# Designing a minibinder against 4-hydroxybenzoyl-CoA thioesterase

This site on 4-hydroxybenzoyl-CoA thioesterase from Sutterellaceae poses a mixed chemical problem. Its strands and loops set nonpolar valine, isoleucine and proline beside charged side chains and polar backbone groups, and a binder must cover the former without leaving the latter buried and unpaired. All structures and binding effects here are computed, not measured.

Target sequence: MPTPISQEFIWSARVYFEDTDAGGVVYHASYLKFFERARTEFLRSLGWSQNALLEMKTCAFVVSDLSIQFKRPAKLDDELEIRSTLKSLRRASFVFDQRAYKGETLMTAAEVRVVCIDPLKGVPTAIPSPIFETIEKLLLVNPNATE

Starting binder, 71 residues: ELTINFYPDNYSDDSPDAEYSHIYQAFGREFGEEGKKFIKEFGEKYLPKAKNAQELFNLFVDYVDEYVESQ

Folding the sequences together gives this model.
């Protein structure tokens, strides 16, 4: 398994006042917003903007579980690089592996499962085929994917 | 270094009841009566069977797939 993963999506954010407590330290909740924006932009880069998903009315993605590990605190005016990959795929859900870096230092890591929901009925529904097939292809080139 | 399982309303704990509450808030509150029914049926079937939060979550992931297959 020597080939590095080439399907990493990178999105960067500057830490602003609104992201920090009085001491200039990034709130734990602010990482959730950075990760959510990165997931939004990842899907956009694959052809699925928020408007496109809303107009389809066949799928909304809801976070069903999030595991997050805070390793080092980021601070006001830091630039964070959010590196996102896909980890697993199921009929109606898939998992993001997301990591926030300052330079080469890992600050925070998360795994995020999203479930595809019928936005009219509010029940789980199959991931639409174009989205499913794209995720499937990205996972096939990831030698470290485990589900 | 600090590891937290983070859910919309609560800190993570290991109980199945805490995990059910997080799933319910993600689905039942926002998605109308059909979503509430789905989550309640999941809870009735599997909450008594799960030993911890991780097991209930794993059952939920499988239940979601089974539900979609049955539609």

Each mutant is made from, and compared with, the best design so far, called the template. Edited residues always belong to the binder.

1. Glu1Asn/Phe6Arg/Phe38Glu. Glu1 has no lasting partner, while Phe6 rests on target Leu32 and Phe38 on target Pro124. The mutant ranks far worse, so the starting design remains the template. No reliable binding mode emerges. Replacing two aromatic contacts with charges is a plausible cause, although their effects cannot be separated.

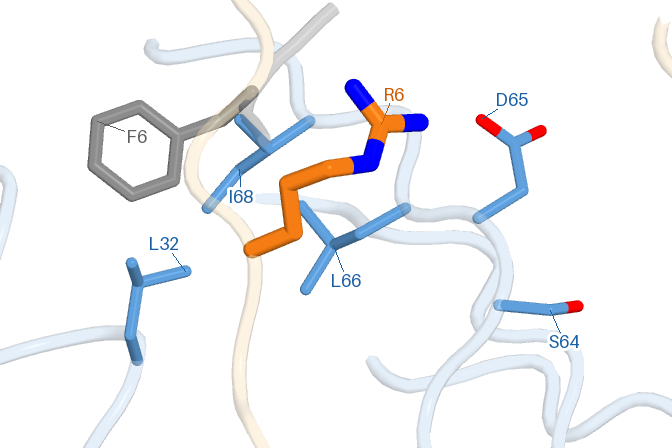
Phe6Arg is overlaid on the template's pose near target Leu32, Leu66 and Ile68, with the old side chain gray, the new one orange and target residues blue. Each close-up shows one of several predicted models, with close polar atoms joined by dashes; some don't hold up in repeat predictions, and the text doesn't count them.

2. Gly35Ser/Phe57Lys. Gly35 grazes the target's Lys121–Val123 loop, and Phe57 lies against target Ser64, Asp65 and Arg113. The pair is predicted to stabilize the complex, and this mutant becomes the template. Ser35 hydrogen-bonds to the backbone of target Gly122, while Lys57 contacts only target Asp65. The added bond may help, as may a positive charge beside an acid.

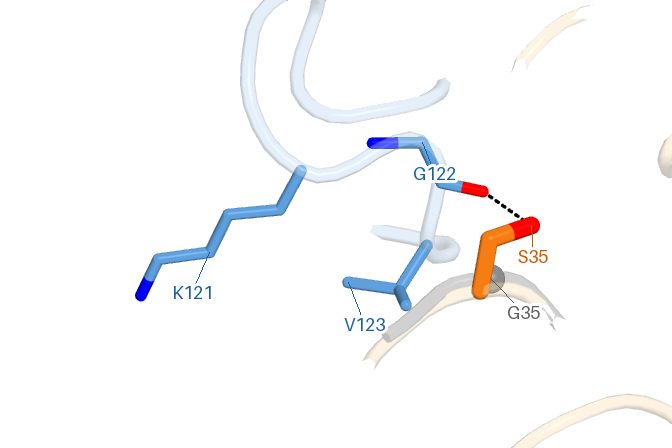
Gly35Ser is shown beside target Lys121, Gly122 and Val123.

3. Leu2Ile/Tyr7Trp/Ala26Asp. All three old residues skim the target: Leu2 at its Val63, Tyr7 at its Ser67 and Ile68, and Ala26 at its Val62 and Val63. This mutant ranks worse and is dropped. None of the replacements finds a steady partner, and the binder shifts, taking its Phe27 off target Ser64 and Val115. An aspartate may be unwelcome beside two valines.

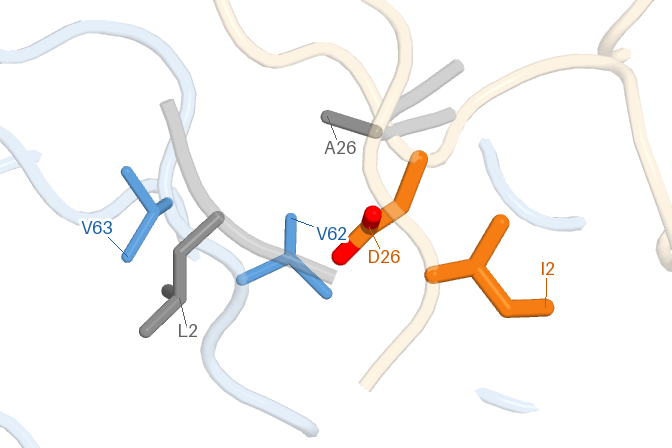
Leu2Ile and Ala26Asp appear near target Val62 and Val63, with the old binder overlaid on the new pose.

4. Tyr7Gln/Asp65Asn/Tyr67Ala. Tyr7 is peripheral, binder Asp65 forms a salt bridge with target Arg90, and Tyr67 covers target Val123 and Pro124. The edits are predicted to destabilize the complex greatly and are discarded. Asn65 only brushes the target, Gln7 and Ala67 are disengaged, and binder Glu69 loses its bridge to target Arg91. Losing charge pairing and nonpolar cover together probably explains the cost.

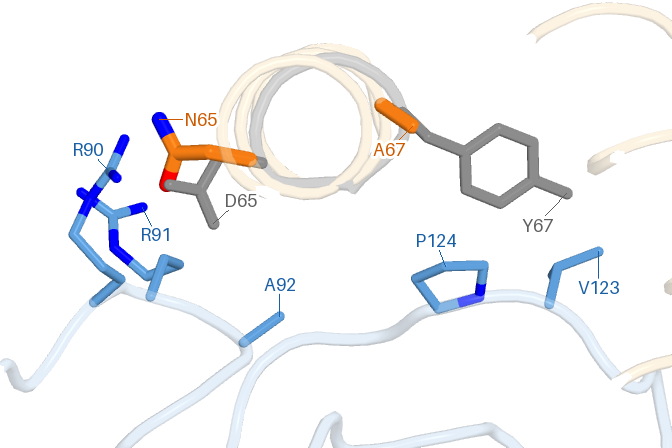
Asp65Asn and Tyr67Ala are shown with target Arg90, Arg91, Val123 and Pro124.

5. Glu1Gln/Glu19Tyr/Ile23Leu. None of these positions holds a steady contact in the template. The mutant ranks better and takes its place. In a shifted pose, Gln1 meets target Glu36 and hydrogen-bonds to the backbone of target Val63. Tyr19 bonds to the backbone of target Ser64, which Leu23 grazes. These bonds may contribute, along with the removal of negative charge near target acids.

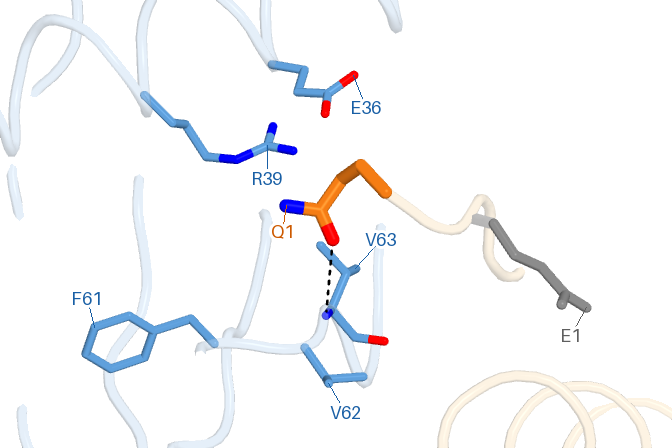
Glu1Gln appears near target Glu36 and Val63, with the old binder overlaid on the new pose.

6. Phe31Glu/Lys57Phe/Asp65Glu. Phe31 sits against target Ile117, Lys121 and Gly122, Lys57 touches target Asp65, and binder Asp65 pairs with target Arg90. The combination ranks worse, leaving the template unchanged. Glu31 disengages, Phe57 regains target Arg113, and Glu65 trades the salt bridge for hydrogen bonds to the backbone of target Arg91 and Ala92. Binder Ser35 also loses its hydrogen bond. Poorer charge matching at binder positions 57 and 65 is one possible explanation.

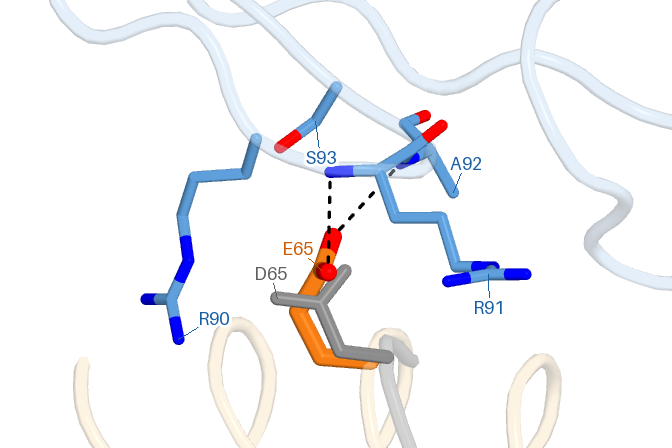
Asp65Glu is shown with target Arg90, Arg91 and Ala92.

7. Phe6Ile/Ala26Met/Ser35His. Phe6 now only brushes target His28 and Leu32, Ala26 skims target Val62 and Val63, and Ser35 bonds to target Gly122. These edits are predicted to destabilize the complex and are not kept. Yet Ile6 settles on target Leu32, Met26 reaches target Val63, and His35 preserves the hydrogen bond. The contacts do not explain the result.

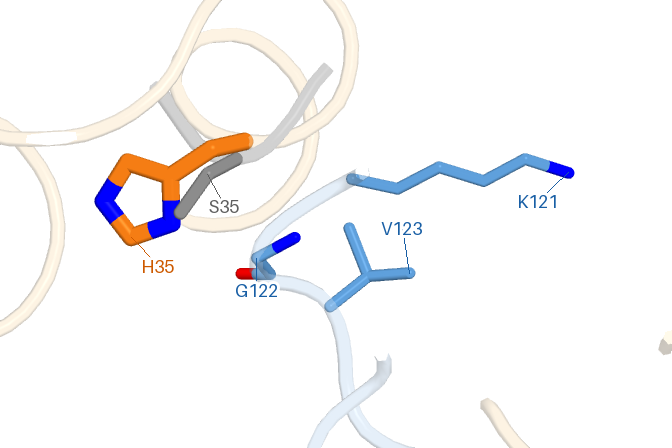
Ser35His is shown beside target Lys121, Gly122 and Val123.

8. Pro8Asp/Phe31Tyr/Val61Leu. Pro8 leans on target Phe70, Phe31 on target Ile117 and the adjoining loop, and Val61 on target Arg90 and Arg113. The mutant ranks worse, so the template stands. Tyr31 exchanges target Lys121 for Pro119, Asp8 has no steady partner, and Leu61 keeps only target Arg113. Lost packing at binder positions 8 and 61 may be responsible.

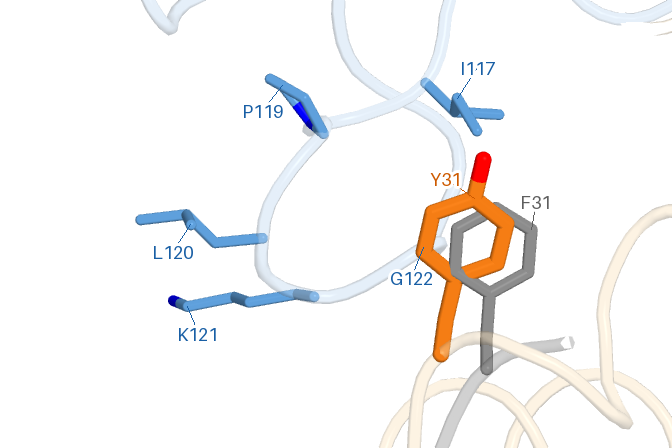
Phe31Tyr appears with target Ile117, Pro119, Lys121 and Gly122.

9. Ile4Phe/Asn5Phe/Asp65Trp. Ile4 contacts target Asp65, Asn5 grazes target Leu66, and binder Asp65 bridges to target Arg90. A large destabilization of the complex is predicted, and the edits are dropped. The binder cannot be placed with confidence. Tryptophan cannot form the salt bridge, and three bulky rings may also crowd the interface.

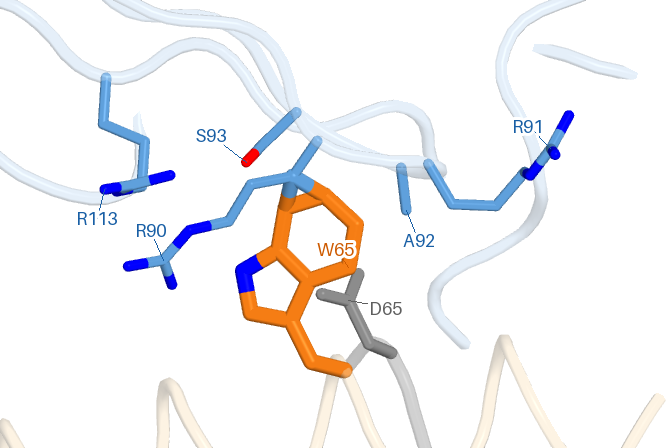
Asp65Trp is shown near target Arg90, Arg91 and Arg113.

10. Tyr19Lys/Glu34Ser. Tyr19 bonds to the backbone of target Ser64, and Glu34 lies along target Lys121 and Val123. This pair ranks far worse and is set aside. Lys19 makes no lasting contact, and the short Ser34 scarcely reaches the loop. The loss of the hydrogen bond, of an acid beside a target lysine, or of both is the likely cause.

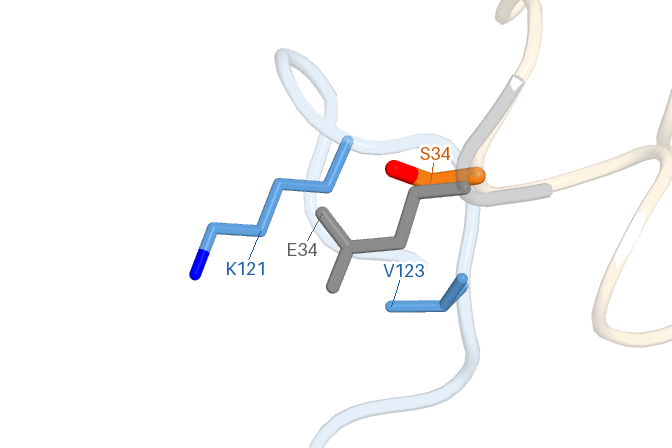
Glu34Ser appears beside target Lys121 and Val123.

11. Phe60Leu/Val64His. Phe60 rests on target Ser64, and Val64 on target Pro124. The edits are predicted to destabilize the complex, so the template is retained. Leu60 loses contact, while His64 touches target Val115 as well as Pro124. The binder shifts, breaking its Tyr19 hydrogen bond and drawing its Phe27 off target Val62 and Val115. A larger, more polar residue may fit this nonpolar patch poorly.

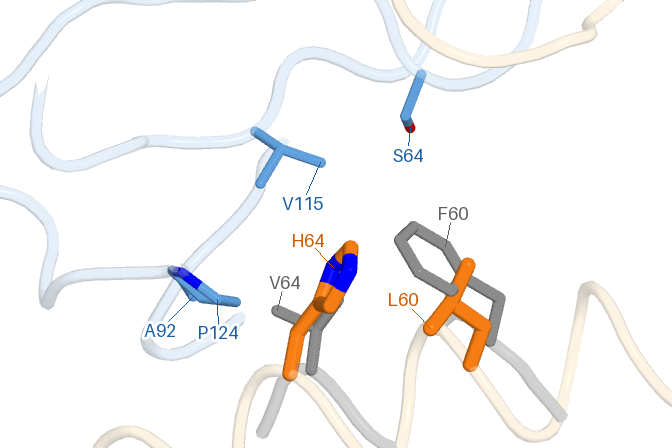
Val64His and Phe60Leu are shown with target Ser64, Val115 and Pro124.

12. Leu2Glu/His22Tyr/Phe31Asp. Leu2 grazes target Val63, His22 has no steady partner, and Phe31 covers target Ile117, Lys121 and Gly122. The mutant ranks better and becomes the template. The pose shifts, and Glu2 pairs backbone to backbone with target Phe70. Tyr22 hydrogen-bonds to the backbone of target Val63 and, like binder Phe27, lies against target Ser64. These gains apparently outweigh a disengaged Asp31 and the lost Ser35 hydrogen bond. Because Glu2 bonds through its main chain, the contact need not reflect a preference for glutamate.

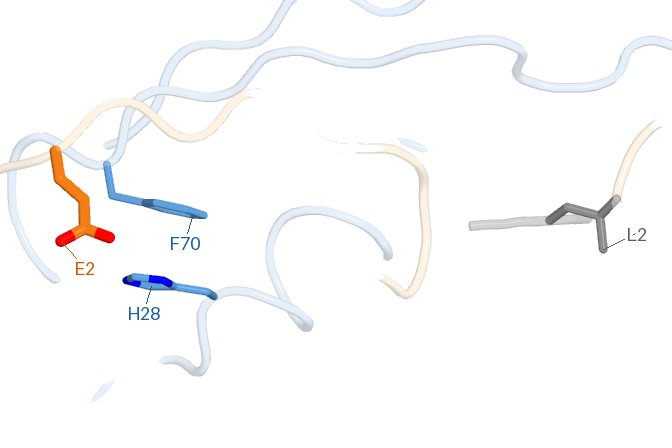
Leu2Glu appears near target His28 and Phe70, with the old binder overlaid on the new pose.

13. Pro8Ala/Asp9Glu. Pro8 now touches target Val63, whereas Asp9 has no regular contact. The ranking is essentially unchanged, and the template stays. Ala8 meets target Ala29, Glu9 remains free, and binder Tyr7 gains a hydrogen bond to the backbone of target Leu66. This binder loop seems able to exchange one set of contacts for a comparable one.

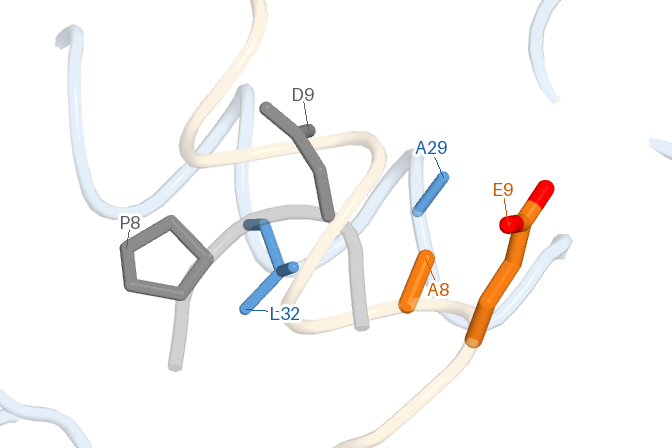
Pro8Ala and Asp9Glu appear near target Ala29 and Leu32, with the old binder overlaid on the new pose.

14. Phe6Met/Ser35Asn. Phe6 shares a main-chain hydrogen bond with target Leu66, and Ser35 rests on target Gly122. The mutant ranks about level with the template and is not adopted. Met6 has no steady contact, Asn35 still touches target Gly122, and binder Tyr19 picks up target Asp65. The gain may offset the loss.

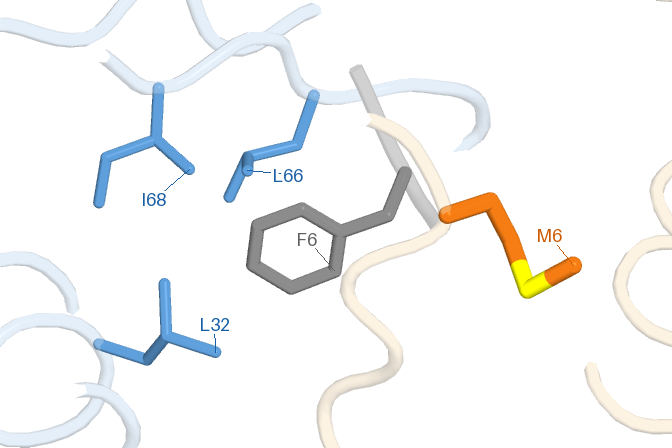
Phe6Met is shown with target Leu32, Leu66 and Ile68.

15. Tyr22Glu/Phe38Pro/Val64Ile. Tyr22 engages target Val63 and Ser64, while Phe38 and Val64 both contact target Pro124. Together the edits are predicted to destabilize the complex, and none is kept. Pro38 and Ile64 still reach target Pro124, but Glu22 loses the tyrosine's contacts. That loss may matter, and proline, which lacks a backbone NH, may also strain the binder's second helix.

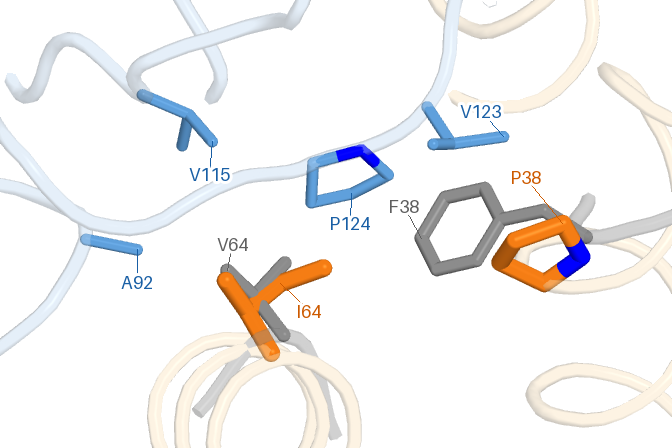
Val64Ile and Phe38Pro appear with target Val115, Val123 and Pro124.

16. Ile4Leu/Tyr19Trp/Val64Ile. Ile4 pairs with the backbone of target Ile68 and touches target Phe70, Tyr19 bonds to target Ser64, and Val64 meets target Pro124. The mutant ranks worse and is discarded. All those contacts survive, and Leu4, Trp19 and Ile64 add packing against target Ile68, Asp65 and Val115, respectively. The contacts offer no clear reason for the decline.

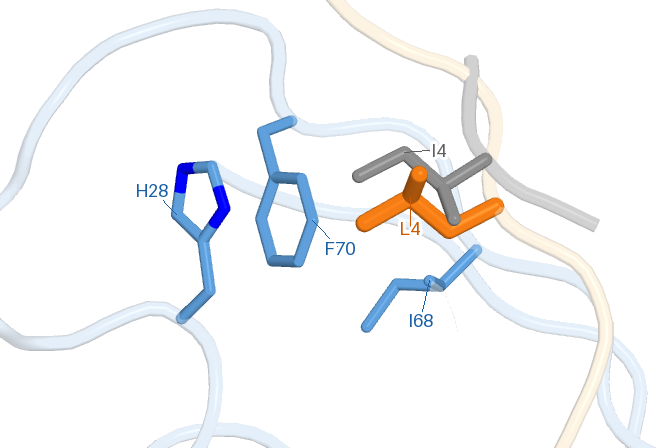
Ile4Leu is shown beside target His28, Ile68 and Phe70.

The best design overall is mutant 12, which ranks far better than the start and has a confidently predicted interface. It carries Glu1Gln/Leu2Glu/Glu19Tyr/His22Tyr/Ile23Leu/Phe31Asp/Gly35Ser/Phe57Lys.

Final sequence: QETINFYPDNYSDDSPDAYYSYLYQAFGREDGEESKKFIKEFGEKYLPKAKNAQELKNLFVDYVDEYVESQ

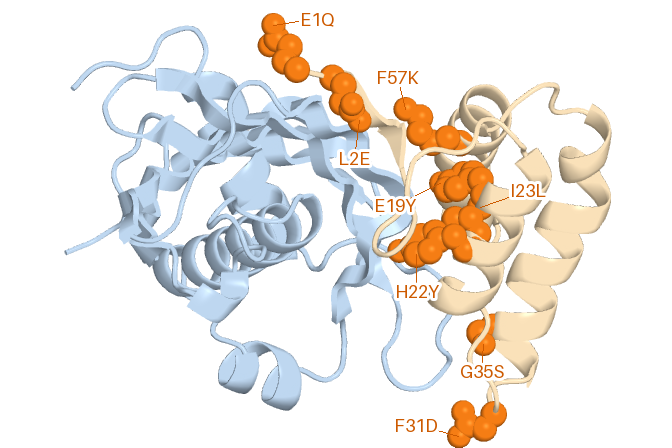
The whole final complex shows the target in pale blue and the binder in pale orange, with side chains that differ from the start as orange spheres.

The predictions favor a binder that satisfies the target's backbone. Binder positions 2, 4 and 6 pair as a strand with target Phe70, Ile68 and Leu66, while tyrosines at 19 and 22 hydrogen-bond to target Ser64 and Val63. They also favor nonpolar cover, with binder Phe27 over target Val62, Val115 and Ile117, and binder Phe38, Val64, Tyr67 and Val68 around target Pro124. Complementary charges complete the interface: binder Asp62, Asp65 and Glu69 face target Arg90 and Arg91, binder Glu34 faces target Lys121, and binder Lys57 faces target Asp65.

Because every mutant combines edits, preferences at single positions remain inferences. Binder position 31 appears not to need an aromatic ring, and position 35 accommodates serine or asparagine. The predictions disfavor combinations that replace binder Asp65 or the tyrosines at 19 and 22, enlarge binder Val64, or strip aromatic cover from target Pro124.